Engineer: The target is a cystatin domain-containing protein from Trichuris: MLRVTALLFAFAFATSNGFLAGGWSPMDPGSEQAKEVAHKSLADRNAKTDSVYHDMLIKIVEATTQVVNGINYELKMYIGQSTCTKKDVKPEEVHSKCKLSDGDSAQKCKVNVYEQPWTNIFEVNEFSCKSATRQEALQA

The starting design is a 77-residue minibinder: SEKQQLQMQLAMLEQMRSELQWEYTRVNKRKKKLEAEGKPEDEEEIKVLKEMLEILKEMIEEVIKMIQEVEAKLAAQ

How does it sit?

Analyst: All structures and binding effects here are predicted by computer, not measured in a laboratory. On the binder's first helix, Arg17 and Gln21 hydrogen-bond to the target's Val68 to Gly70 loop, while Trp22 lies against target Thr65, Val67, Ile71 and Tyr73. The second helix meets the target's Trp118 and N-terminal helix. This design is our template until a better mutant replaces it.

Engineer: What does isoleucine in place of Ala11 do?

Analyst: Predicted binding is reduced. Neither residue makes a steady contact from this first-helix position, but the binder shifts: its Met16 gains target Leu7, and its Lys29 loses a salt bridge to target Glu36. The cost may be indirect.

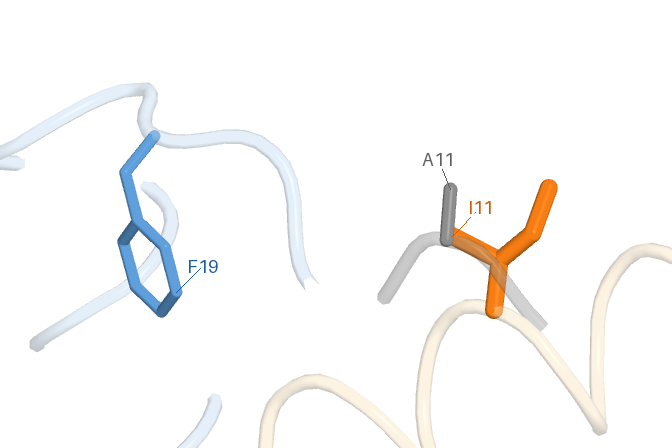
Isoleucine in place of Ala11, with target Phe19; old side chains are gray, new ones orange and target residues blue. Dashes in these pictures mark polar contacts in a single prediction; a bond that most other predictions lack is treated as absent in the text.

Engineer: And methionine in place of Asn28?

Analyst: The modelled interaction gets weaker. This first-helix position has no lasting contact before or after, and binder Glu14 gains one with target Ala21, so the contacts don't explain the loss.

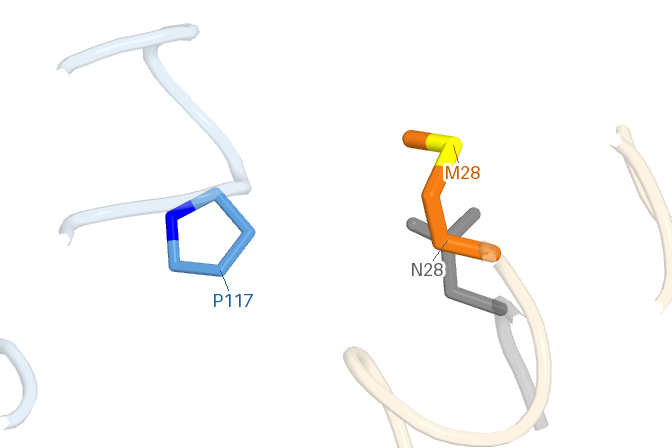
Methionine in place of Asn28, with target Pro117.

Engineer: What about glutamate in place of Lys57, on the second helix?

Analyst: Predicted binding is greatly reduced. Lysine lies against target Trp118, and the mutant has no reliable placement. A long, positive side chain probably suits that aromatic ring better than a shorter, negative one.

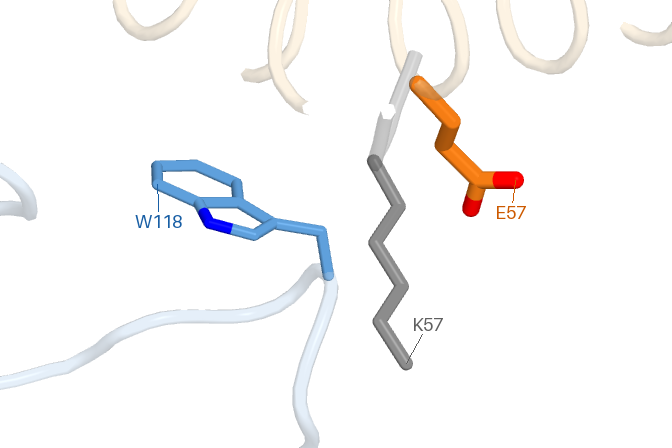
Glutamate in place of Lys57, with target Trp118.

Engineer: Aspartate in place of Glu19, with valine in place of Glu23?

Analyst: This is expected to be a much weaker binder, and its position is uncertain. In the template, Glu19 touches target Phe11, while Glu23 has no steady partner. Both replacements favor helices less than glutamate, which may matter, but neither can be blamed alone.

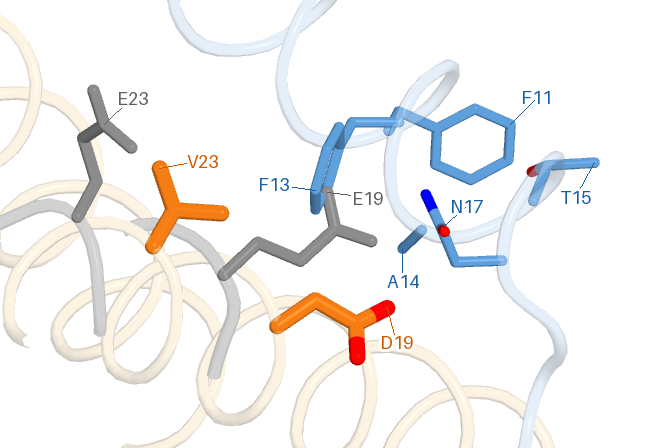
Aspartate in place of Glu19 and valine in place of Glu23, with target Phe11, Phe13 and Asn17.

Engineer: Leucine in place of Glu14?

Analyst: Predicted binding is improved. Glutamate only grazes target Ala21, whereas leucine rests against target Phe19, so a nonpolar side chain seems to suit this greasy loop. Leu14 joins the template.

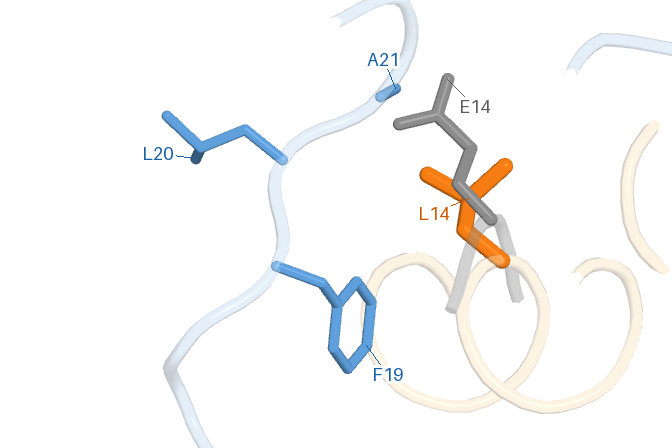
Leucine in place of Glu14, with target Phe19, Leu20 and Ala21.

Engineer: How about leucine in place of Gln15 and tyrosine in place of Glu58?

Analyst: Predicted binding is essentially unchanged. The binder shifts and Leu15 reaches target Phe19, while position 58 holds no steady contact either way. The added nonpolar contact brings no net gain in this pair, and neither change is kept.

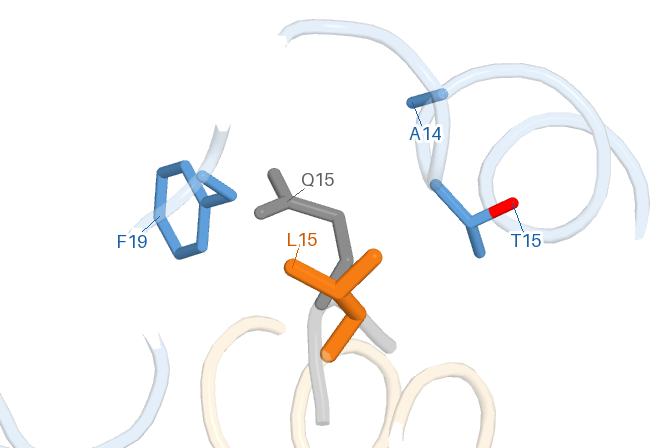
Leucine in place of Gln15, with target Ala14, Thr15 and Phe19.

Engineer: Valine in place of Ser18?

Analyst: The predicted effect is strongly negative. Serine sits against target Val67, and the mutant finds no dependable fit. A bulkier, branched side chain may be hard to accommodate in this particular template, though the contacts don't establish why.

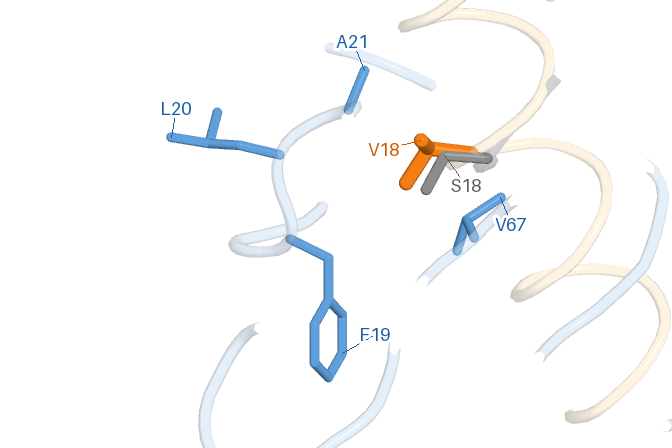
Valine in place of Ser18, with target Phe19, Ala21 and Val67.

Engineer: Isoleucine in place of Leu14, together with leucine in place of Met16?

Analyst: The modelled interaction weakens. Position 14 loses target Phe19. Leu16 settles on target Ala10, where methionine only brushed Leu7 and Phe11, and binder Glu19 gains target Phe13. The lost contact may outweigh these gains, but the changes aren't separated.

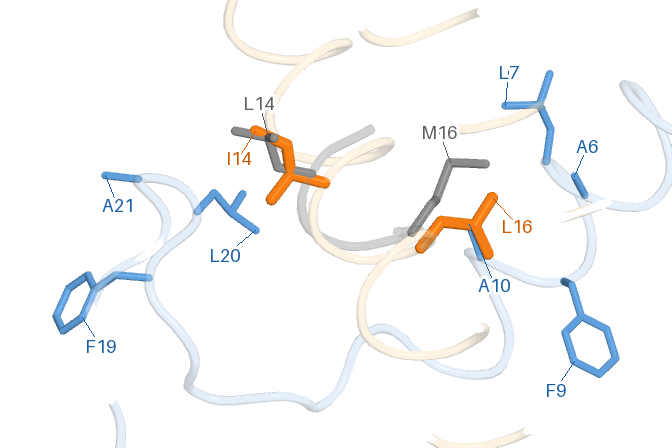
Isoleucine in place of Leu14 and leucine in place of Met16, with target Leu7, Ala10 and Phe19.

Engineer: Phenylalanine in place of Leu14 and tryptophan in place of Arg17?

Analyst: Predicted binding is sharply reduced, with no trustworthy placement. The template's Leu14 touches target Phe19, and its Arg17 hydrogen-bonds to target Asn69 and the Val68 backbone. Lost bonds or crowding by either ring could be responsible.

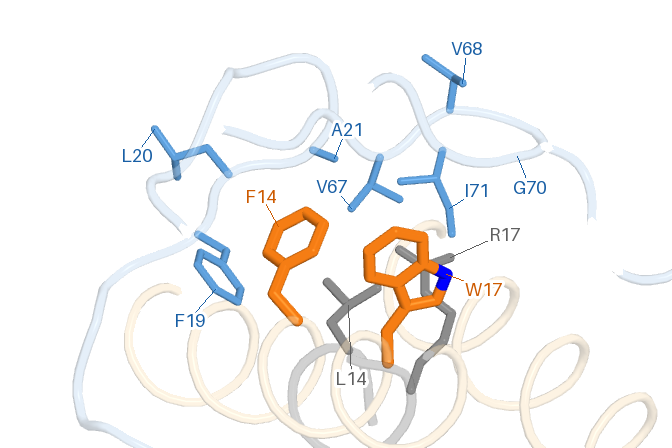
Phenylalanine in place of Leu14 and tryptophan in place of Arg17, with target Phe19, Val67 and Val68.

Engineer: What happens with histidine in place of Lys29?

Analyst: The predicted effect is negative. Lysine's hydrogen bond to target Gln33 and salt bridge to Glu36 give way to contact with Glu32. Binder Thr25 and Lys32 pick up those former partners, while binder Ala11 loses target Phe19. The compensation appears incomplete.

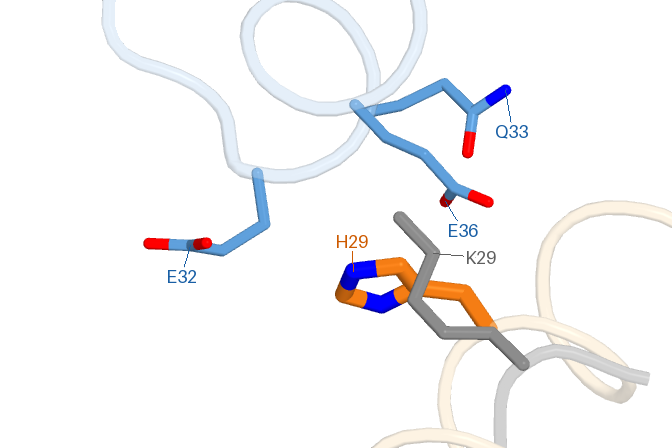
Histidine in place of Lys29, with target Glu32, Gln33 and Glu36.

Engineer: Alanine in place of Gln21, plus asparagine in place of Trp22?

Analyst: The modelled interaction gets far weaker, and no clear arrangement emerges. Gln21 bonds to the backbone of target Val68 and Gly70 and touches Trp118, while Trp22 covers the largely nonpolar strand surface. The smaller replacements presumably fill neither role, though their separate costs are unknown.

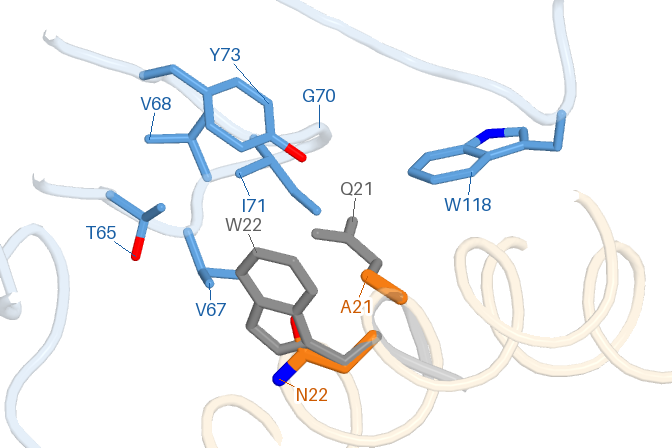
Alanine in place of Gln21 and asparagine in place of Trp22, overlaid on the template's pose, with target Val68, Ile71, Tyr73 and Trp118.

Engineer: Valine in place of Ser18, with valine in place of Thr25?

Analyst: This is expected to be a stronger binder, and it becomes the template. Val18 keeps target Val67 and adds Phe19 and Ala21. Binder Gln15 gains a bond to the target's Ala21 backbone, and target Phe19 trades binder Ala11 for Trp22. Since Val18 alone does badly, Val25 makes the difference in this pairing. Its contacts don't show how: like threonine, it only skims target Gln33, Ile71 and Pro117.

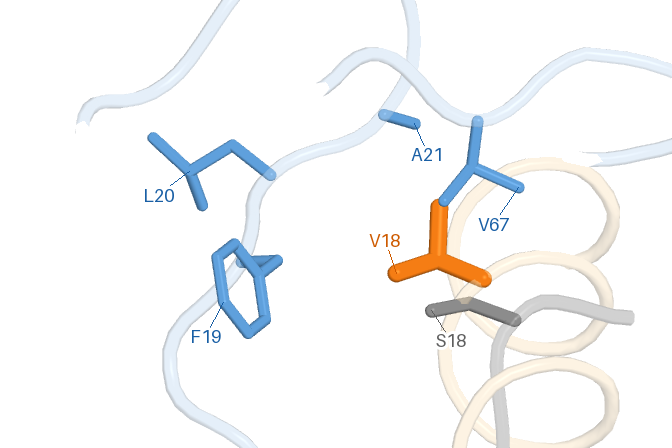
Valine in place of Ser18, with target Phe19, Leu20, Ala21 and Val67.

Engineer: Tyrosine in place of Glu58 and aspartate in place of Glu62?

Analyst: The predicted effect is about neutral, so the template stays. Glu58 now has a salt bridge to target Arg3, which tyrosine gives up, and position 62 has no steady partner in either form. That bridge looks dispensable.

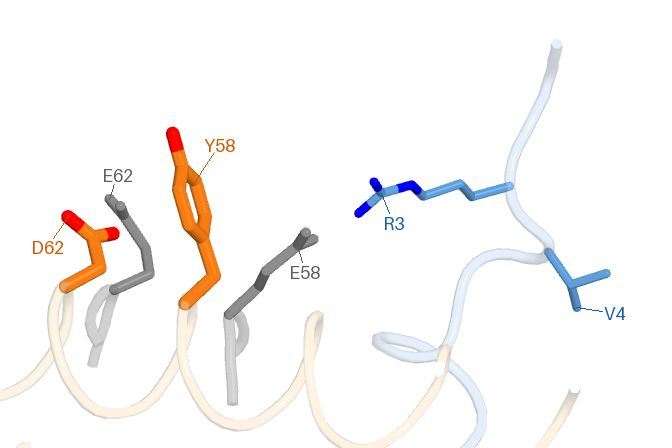
Tyrosine in place of Glu58 and aspartate in place of Glu62, with target Arg3 and Val4.

Engineer: Glutamate in place of Leu14 and threonine in place of Val25?

Analyst: Predicted binding falls steeply, leaving no reliable fit. The template's contacts here are faint: Leu14 with target Ala21, and Val25 with target Gln33, Ile71 and Pro117. The mutant again pairs Val18 with Thr25, consistent with Val18 depending on Val25, although losing Leu14 may contribute.

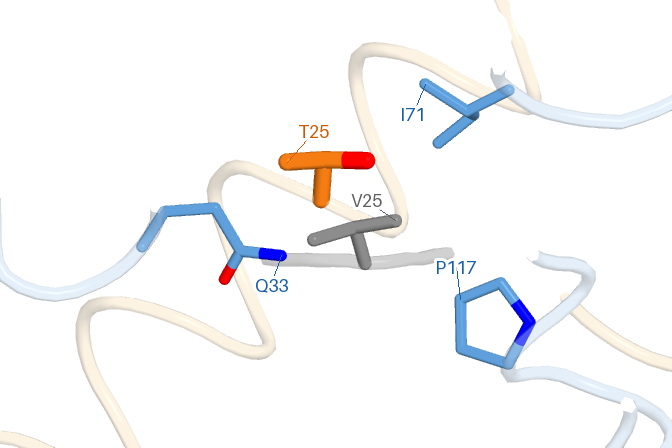
Threonine in place of Val25, with target Gln33, Ile71 and Pro117.

Engineer: What about methionine in place of Arg17?

Analyst: A much weaker binder is expected, with its placement unresolved. Arginine lies along target Val68 and bonds to its backbone and to Asn69. Methionine offers length but cannot donate those hydrogen bonds, suggesting that arginine's charged tip matters.

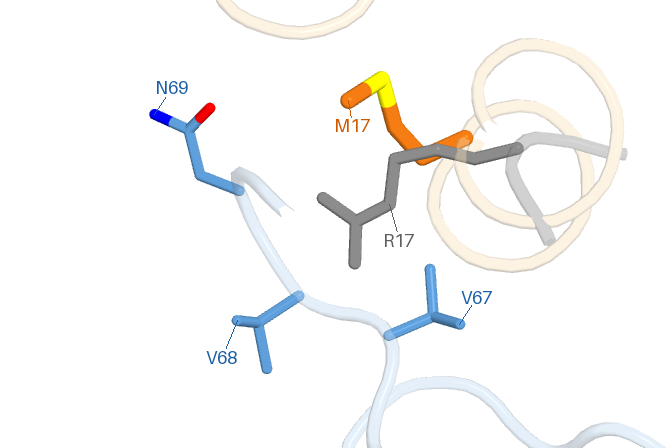
Methionine in place of Arg17, with target Val67, Val68 and Asn69.

Engineer: Aspartate in place of Glu58?

Analyst: Predicted binding stays about the same, and the change isn't kept. The shorter acid loses the bridge to target Arg3 and just grazes Leu2, again suggesting that this bridge adds little.

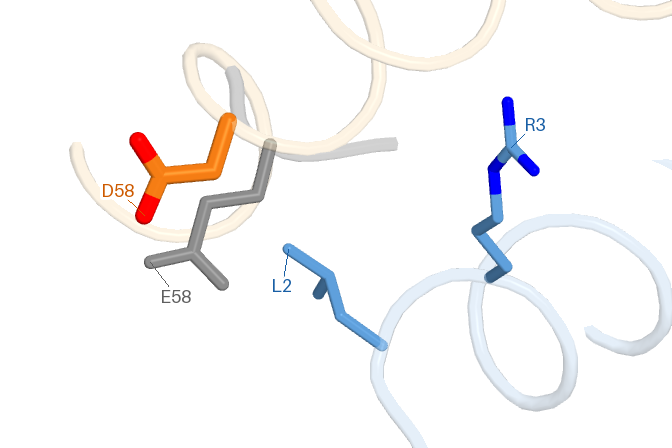
Aspartate in place of Glu58, with target Leu2 and Arg3.

Engineer: Isoleucine in place of Met59 and methionine in place of Ile64?

Analyst: The modelled interaction gets weaker. On the second helix, position 59 moves from target Leu7 to Ala6, while position 64 keeps target Asn69 and adds Trp118. The new shapes may fit less well, but the contacts give no clear cause.

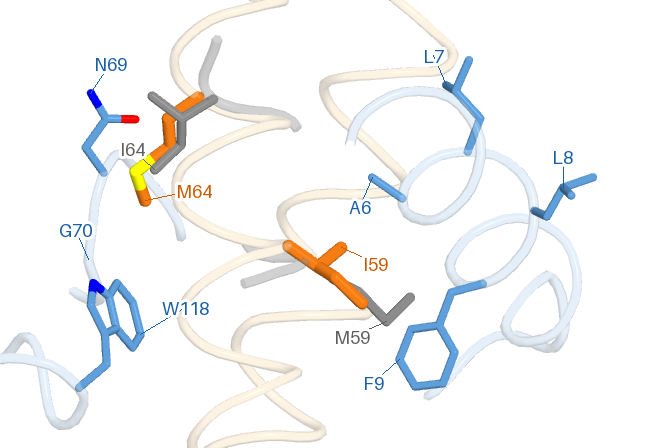
Isoleucine in place of Met59 and methionine in place of Ile64, with target Ala6, Leu7, Asn69 and Trp118.

Engineer: Leucine in place of Lys29?

Analyst: The predicted effect is positive, and the change is kept. Leucine gives up lysine's polar bonds but nestles against target Glu32, Gln33 and Glu36, plausibly along their carbon portions. Binder Lys32 takes over the Glu36 salt bridge, Val25 closes on target Gln33, and Trp22 gains target Met27. The histidine mutant also has the Lys32 bridge, so leucine's fit may be the difference, though the templates differ too.

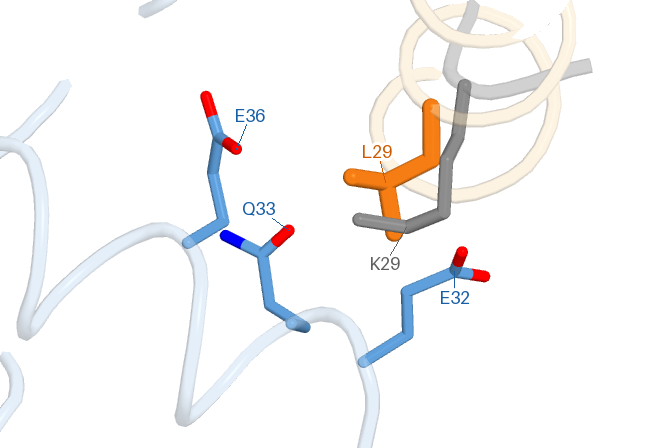
Leucine in place of Lys29, with target Glu32, Gln33 and Glu36.

Engineer: Which design is best overall?

Analyst: The one carrying Leu14, Val18, Val25 and Leu29, whose predicted binding is greatly improved over the start: SEKQQLQMQLAMLLQMRVELQWEYVRVNLRKKKLEAEGKPEDEEEIKVLKEMLEILKEMIEEVIKMIQEVEAKLAAQ

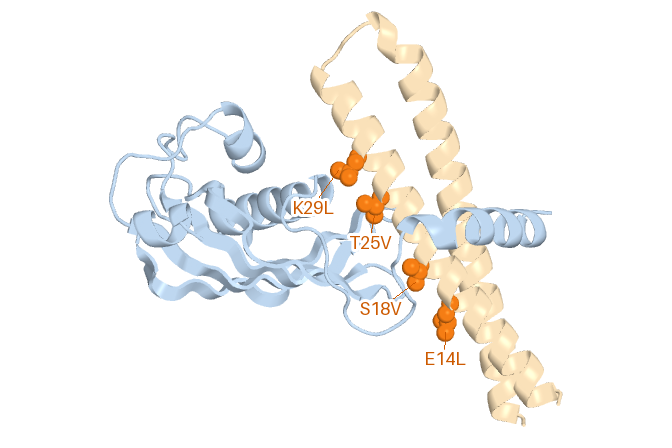
The whole final complex, with the target pale blue, the binder pale orange and side chains that differ from the start as orange spheres.

Engineer: What does this target want from a binder?

Analyst: The predictions favor hydrogen-bond donors, Arg17 and Gln21, facing the target's Val68 loop, the broad ring of Trp22 over its strands, and Lys57 against its Trp118. Single changes support Arg17 and Lys57, while the evidence for Gln21 and Trp22 is joint.

Around that core, they favor moderately sized nonpolar side chains: Leu14 near the target's Phe19 loop, Val18 paired with Val25, and Leu29 against the target helix bearing Gln33. Binder position 58 tolerates both replacements tried.

They disfavor removing Arg17, an acid at 57, histidine at 29, Val18 alongside Thr25, and shrinking Gln21 and Trp22 together. The paired changes at Glu19 and Glu23 and at Met59 and Ile64 also reduce predicted binding, as do Ile11 and Met28, even though those two make no steady contact with the target.